Designing a minibinder for a bacterial GIY-YIG domain-containing protein

Target sequence: MQAYVYIMASAPYGTLYTGVTTNLKQRVWQHKSKIDLSCFTARYEVLNLVYYETSQSIQSAIKREKQLKRWRRRWKIELIEKMNLDWRDLYSSI

Starting binder sequence: MSDLGKAIAAELEKEIAKYEAQSDKLTGIQIAAVADYFKKERQGGSKQDLKDMKLNIKIFDDLGYIKDKISGKIDNLEMIIEAL

Structure prediction before any mutation:
């Protein structure tokens, strides 16, 4: 089963959010639609998908998500810019 | 940082630890759902097995959504601590 580890952003160099899912398009759509207005991404407008990676193992994806949540912000920015230098919203490409 | 600021930070770190424990508990349930998914896949895909596999995916993703909310609470508390 494929899983995805992803990073959302409010803007280039803005507020970041890291998550894991088995359905990237649906999960990002849920964030963008603000289905739960009390959640962090809706509250702080963290709605752009700026990074994602696939994993062949859900166990590896969970481990990776936990690792990324503990990374320093600068390291997350470096990771994003390797894939997405311009901080484009990748939602339309998935 | 003042003595009052240190005391506030210590209390907020305790709250963060409670949220982290809740998130870890949900991660444990996600891992169990993944294990059951692969068990049912190996069993050859009966109608009930396929139903159970779909439920396991839903559990994994729904718990991921709840963990997202917990992460937001932790991030808010960390921002308060950084301002002290």
């Amino acid at each position: 089963m494929q899983a995805y580890v992803y990073i959302m952003a409010s803007a280039p160099y803005g507020t970041l959010y890291t998550g894991v899912t088995t359905n990237l398009k649906q999960r990002v759509w849920q964030h963008k639609s603000k289905i739960d207005l009390s959640c962090f991404t809706a509250r702080y407008e963290v709605l752009n998908l700026v990074y994602y990676e696939t994993s062949q193992s859900i166990q590896s994806a969970i481990k990776r998500e936990k690792q990324l949540k503990r990374w320093r912000r600068r390291w997350k920015i470096e990771l994003i810019e390797k894939m997405n230098l311009d901080w484009r919203d990748l939602y339309s490409s998935i | 940082m003042s003595d009052l600021g240190k005391a506030i930070a210590a209390e907020l770190e305790k709250e963060i630890a409670k949220y982290e424990a809740q998130s870890d508990k949900l991660t444990g349930i996600q891992i169990a759902a993944v294990a059951d998914y692969f068990k049912k896949e190996r069993q050859g895909g009966s109608k009930q097995d396929l139903k159970d596999m779909k439920l396991n995916i839903k559990i994994f993703d729904d718990l991921g959504y709840i963990k997202d909310k917990i992460s937001g609470k932790i991030d808010n508390l960390e921002m308060i601590i950084e301002a002290l």

All structures and binding outcomes here are computed predictions, not measurements.

1. What does E13D + Y65D do to the starting binder? Prediction: The effect is large and positive, making this variant the parent. Position 13, in helix 1, has no lasting target contact either way. In helix 2, Y65 only grazes the target, whereas D65 forms a salt bridge with target K34. The binder shifts, gaining packing on target I62 and V20 and a bridge from its D61 to target R27, but losing its hydrogen bonds to target Y17 and its bridge to target D36. The new pose may matter as much as either side chain.

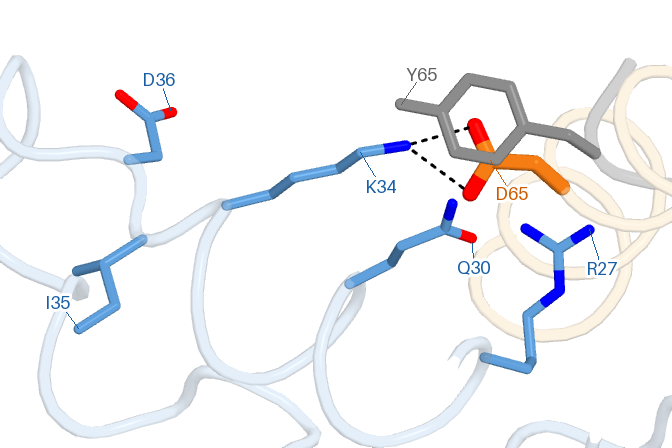
Y65D is shown with target R27, Q30, K34 and D36, with the old side chain gray, the new one orange and target residues blue. Here and below, any dashes link polar atoms that lie close in one sampled model; the text counts only contacts that most of the models share.

2. How does helix 1 take Q30R + I31R + Y37R? Prediction: Strongly negative, so the parent stays. In the parent, Q30 brushes target V20, I31 rests on target I62 and Y37 on target M1. The variant cannot be placed reliably, perhaps because three charged side chains suit these nonpolar partners poorly.

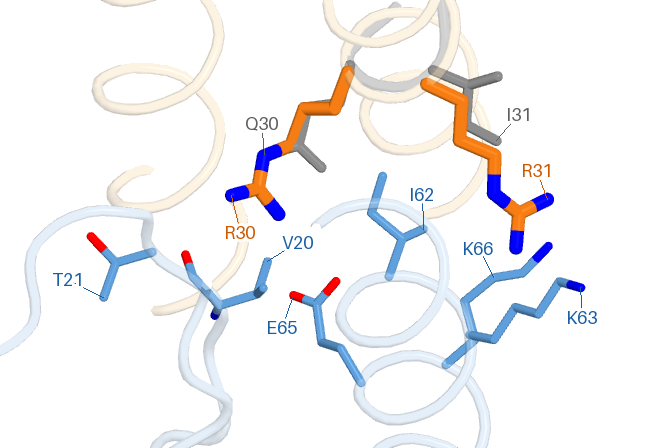
I31R and Q30R are overlaid on the parent's pose, near target V20, I62 and K66.

3. What follows from D61K + M79Q in helix 2? Prediction: A large negative effect. The parent's D61 hydrogen-bonds to target T21 and T22 and pairs with target R27, while its M79 lies against target R73. No dependable complex emerges. Lysine would face arginine with a like charge, a plausible cause, though M79Q may contribute.

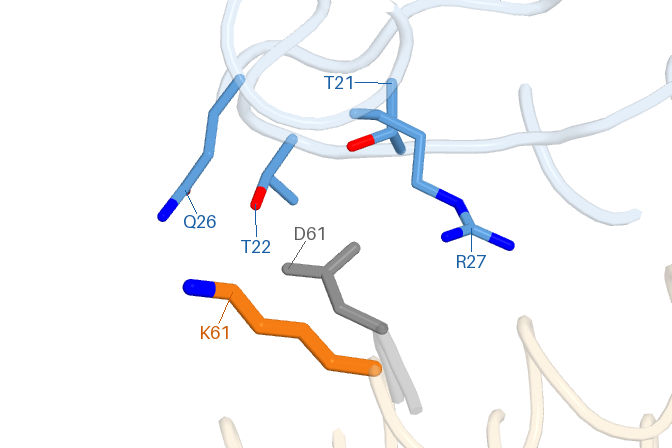
D61K is shown beside target T21, T22 and R27.

4. How does E20R + Q48K + D65F compare with the parent? Prediction: The effect is sharply negative. Binder R20 brings positive charge near target R70, and position 48 stays clear of the target. F65 gives up the bridge to target K34 to lie against target R27 and D36. The pose shifts, recovering contacts of the starting design and shedding gains from variant 1, which may explain the decline.

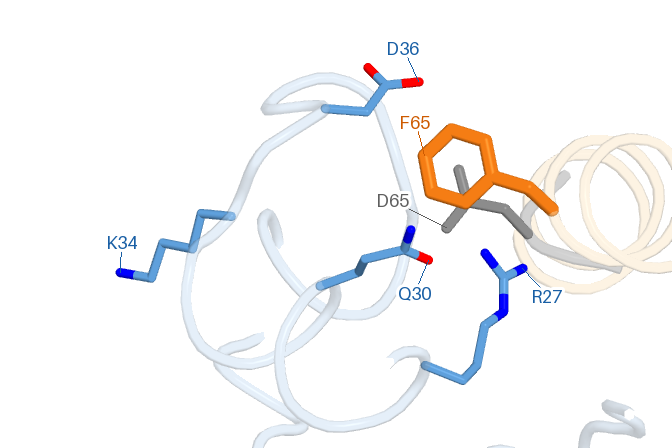
D65F is shown with target R27, Q30, K34 and D36.

5. What happens with F60Y + D61Y + D62E? Prediction: The effect is heavily negative. The parent's F60 nestles among target V20, T21, T22, I58 and I62, its D61 holds the neighboring polar groups, and its D62 only skims target R27. The variant has no trustworthy pose. An added hydroxyl in a largely nonpolar site and the loss of the acid at 61 are both suspects.

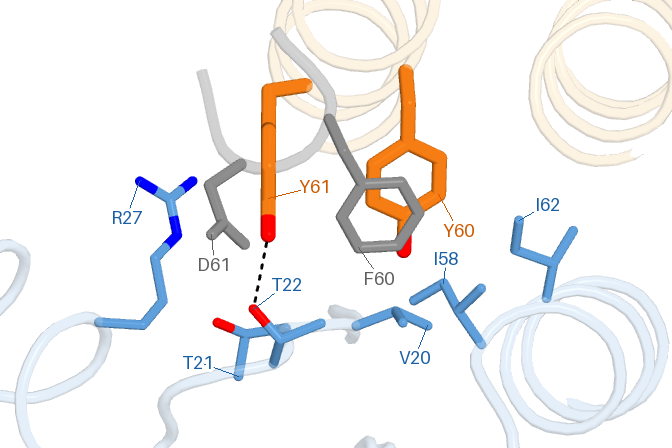
F60Y and D61Y are shown among target V20, T21, T22, R27, I58 and I62.

6. And E20Q + I57M + D61E? Prediction: The effect is strongly positive, and all three mutations carry forward. Binder E61 keeps aspartate's hydrogen bonds and its bridge to target R27, and adds packing against target T21. M57 covers target M1 and T22 as isoleucine did, Q20 just reaches target K69, and binder M79 gains target T15. The longer acid may fit better, but its share cannot be separated.

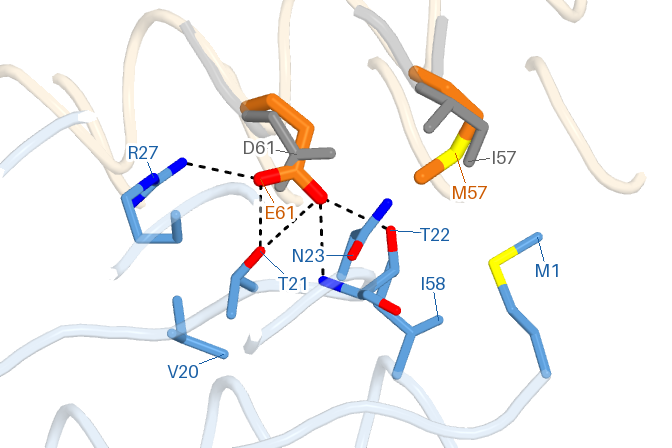
D61E and I57M are shown with target M1, T21, T22 and R27.

7. Where does V34S + K69Y + D75W lead? Prediction: To a large negative effect. In the parent, V34 sits on target I58, and K69 lies near the like charge of target K34. Binder D75 hydrogen-bonds to the backbone of target L16 and bridges to target R73. The variant finds no reliable pose, and losing the nonpolar contact at 34 or the acid at 75 could outweigh any relief of repulsion.

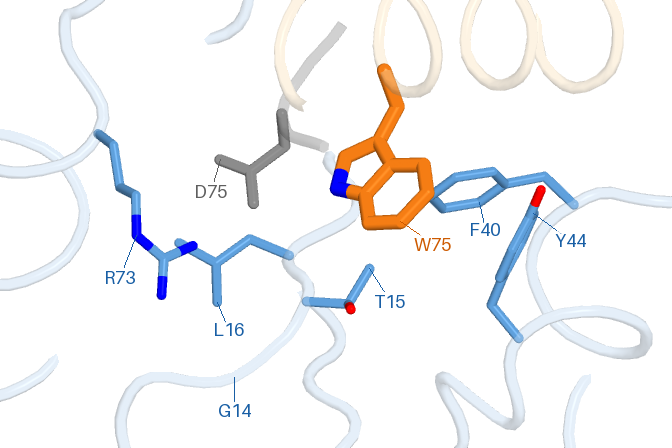
D75W is shown near target T15, L16 and R73.

8. What about E78Q + E82F, near the end of helix 2? Prediction: The effect is negative. Position 78 grazes target W71 and R73 before and after, while position 82 loses its faint contact with target R73 and R74. Binder M57 leaves target T22, although contacts form with target K69 and R70. Removing two acids near arginines may weaken attraction, but the contacts offer no clear explanation.

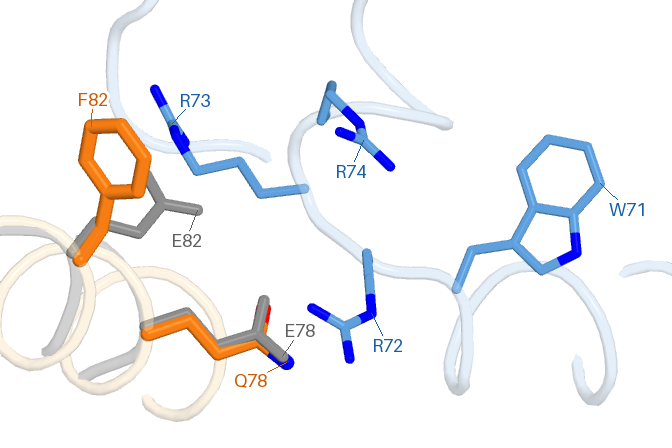
E78Q and E82F are shown with target W71, R72, R73 and R74.

9. How does Q30R + M57Q + D68S fare? Prediction: Its effect is strongly negative. The parent's Q30 has no stable partner, its M57 covers target M1 and T22, and its D68 hydrogen-bonds to target Y6 and H31. No convincing pose is found. A polar side chain at 57 may be costly, though any of the three mutations could be responsible.

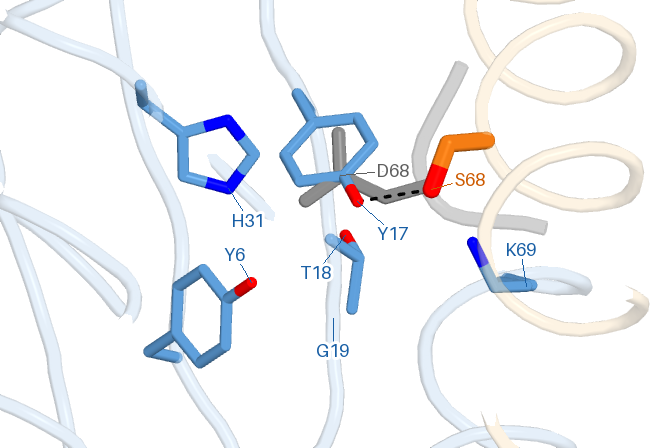
D68S is shown near target Y6, Y17 and H31.

10. What is the effect of V34L + Y37R + K67Q? Prediction: Large and negative. The parent's V34 and Y37 lean on target I58 and M1, and its K67 pairs with target E65. The variant's placement is uncertain. Glutamine cannot form that salt bridge, arginine puts charge by a nonpolar partner, and leucine may not fit valine's space.

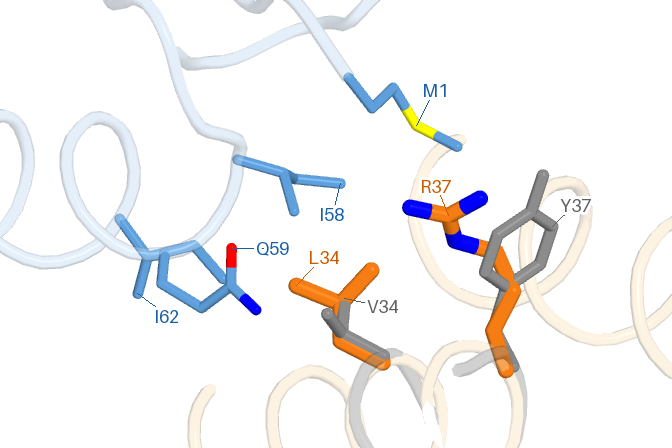
V34L and Y37R are overlaid on the parent's pose, beside target M1, I58, Q59 and I62.

11. What comes of E61N + D65E + E78W? Prediction: A strongly negative effect. Binder N61 preserves the hydrogen bonds but loses the bridge to target R27 and the packing on target T21. Position 65 lets go of target K34, while W78 settles against target R72. Binder D68 now bridges to target R27, apparently without making up the losses.

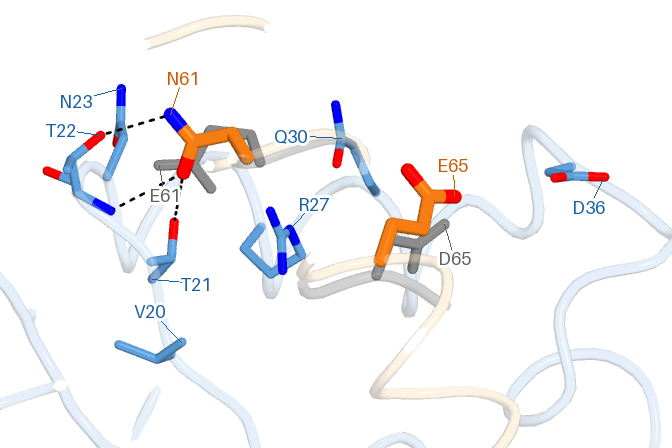
E61N and D65E are shown with target T21, T22, R27 and Q30.

12. How does the binder respond to D68Q + D75V + E78F? Prediction: The effect is again large and negative. The parent's D68 bonds to target Y6 and H31, its D75 to target L16 and R73, and its E78 is peripheral. With three acids gone, no credible pose remains. As in variant 7, the loss of D75 is a possible cause.

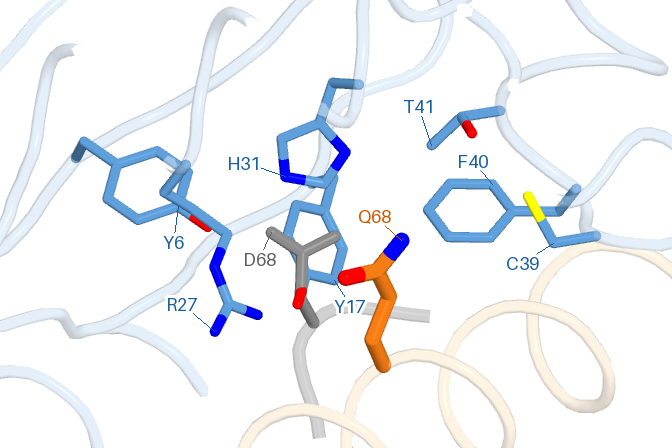
D68Q is shown near target Y6, Y17, R27 and H31.

13. What does L50Q + D65Y + D68S change? Prediction: The effect is positive, and this variant becomes the parent. Position 50 stays off the interface. Binder Y65 trades a salt bridge for packing across target R27, Q30, H31 and K34, while S68 keeps the hydrogen bond to target H31 but releases target Y6. Binder K69 moves from near target K34 onto target Y17, and binder F38 leaves target I58. Tyrosine barely engaged the target in the starting design, so its value probably depends on the pose and its neighbors.

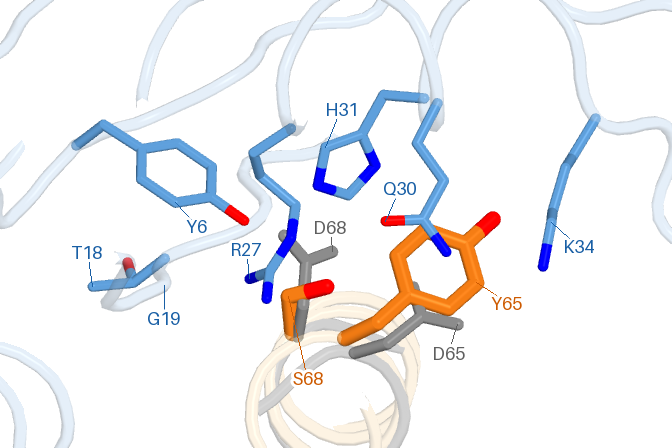
D68S and D65Y are shown with target Y6, R27, Q30, H31 and K34.

14. What difference does Y65F + K69Q make? Prediction: The effect is neutral, and the parent is kept. Binder F65 still covers target R27, Q30 and H31, though not K34, and Q69 only brushes target Y17 and H31. Unless the mutations offset each other, neither the hydroxyl at 65 nor the charge at 69 seems essential.

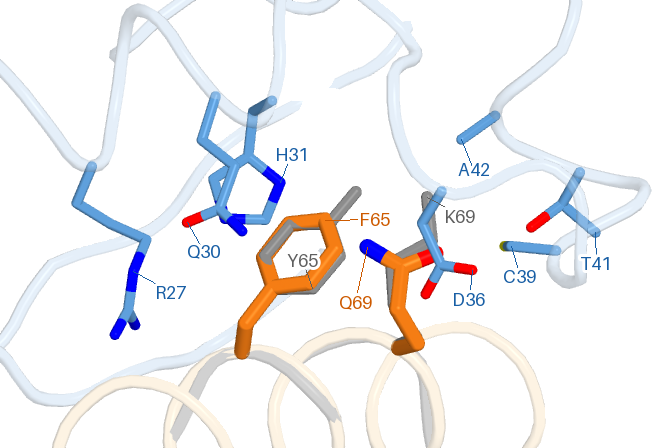
Y65F and K69Q are shown near target R27, Q30 and H31.

15. And K67R + K69A + M79Y? Prediction: The effect is sharply negative. Binder R67 retains the bridge to target E65 but loses a backbone hydrogen bond with target K69. A69 no longer rests on target Y17, and Y79 abandons target T15 and R73. Binder I31 and Y65 also lose packing, which new contacts with target Y17, F40 and Q59 evidently fail to offset.

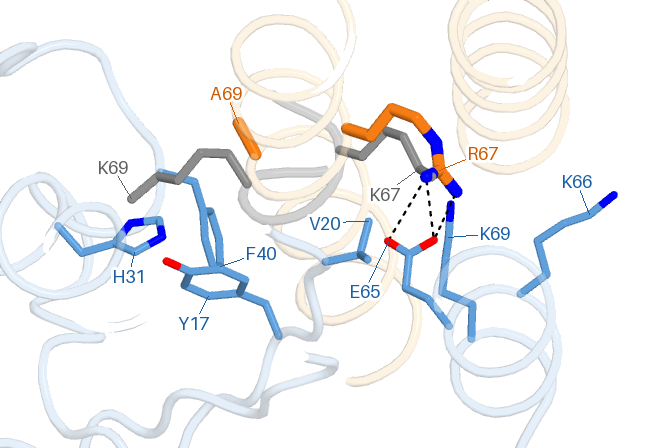
K67R and K69A are shown with target Y17, F40, E65 and K69.

16. What results from E61I + Y65L + K67E? Prediction: A negative effect. Binder I61 keeps only a backbone hydrogen bond to target R27, and L65 covers target R27 and H31 but not Q30 or K34. E67 gains a bridge to target K69 while facing the like charge of target E65. The lost polar network at 61 is a likely contributor.

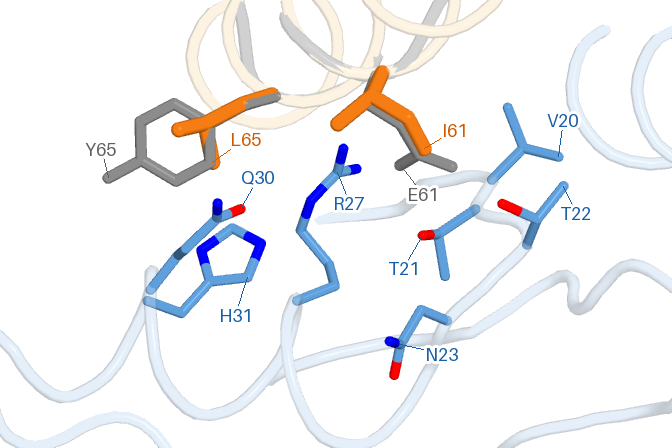
E61I and Y65L are shown with target T21, T22, R27 and H31.

17. How does K69I + S71D + G72A turn out? Prediction: The effect is negative, so the parent stands. Binder I69 loses target Y17, which D71 and A72 now press against. D71 also touches target K69 and keeps serine's hydrogen bond to the backbone of target T18. Binder M79 slips off target T15, but the contacts do not clearly account for the decline.

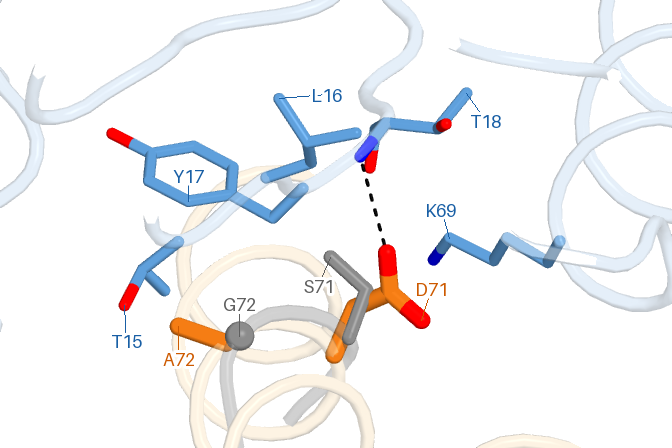
S71D and G72A are shown with target Y17, T18 and K69.

Variant 13 is the best design overall, with a confidently modelled interface and a large predicted gain over the start. It carries E13D + E20Q + L50Q + I57M + D61E + D68S, with position 65 back to tyrosine.

Final binder sequence: MSDLGKAIAAELDKEIAKYQAQSDKLTGIQIAAVADYFKKERQGGSKQDQKDMKLNMKIFEDLGYIKSKISGKIDNLEMIIEAL

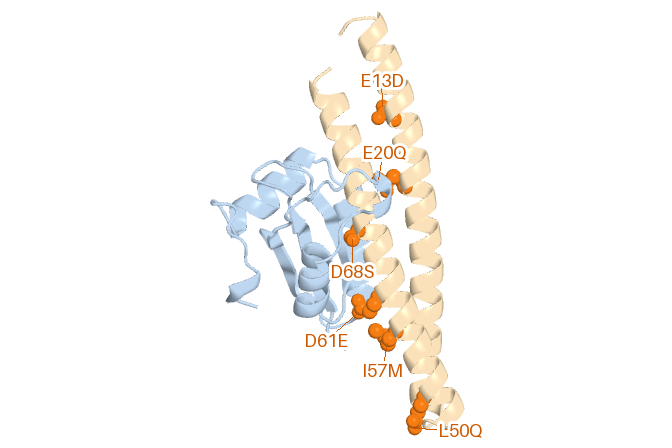
The whole final complex is shown with the target pale blue, the binder pale orange and side chains that differ from the start as orange spheres.

What does this target want from a binder? No mutation was tested alone, so these preferences are inferred. The predictions favor nonpolar packing from binder I31, V34, Y37, M57 and F60 over target M1, V20, I58 and I62. Beside that patch they favor an acid at 61, with glutamate in the best design, to engage target T21, T22 and R27.

Further along helix 2, they favor an aromatic ring at 65 in the final pose, lysine at 67 for target E65, and serines at 68 and 71 for target H31 and the T18 backbone. Binder D75 holds target L16 and R73, while N76 hydrogen-bonds to target T15 and M79 packs against T15 and R73.

The predictions argue against arginine at binder positions 30, 31 and 37, polar replacements at 34 and 57, and giving up the acids at 61 and 75, the lysine at 67 or the methionine at 79.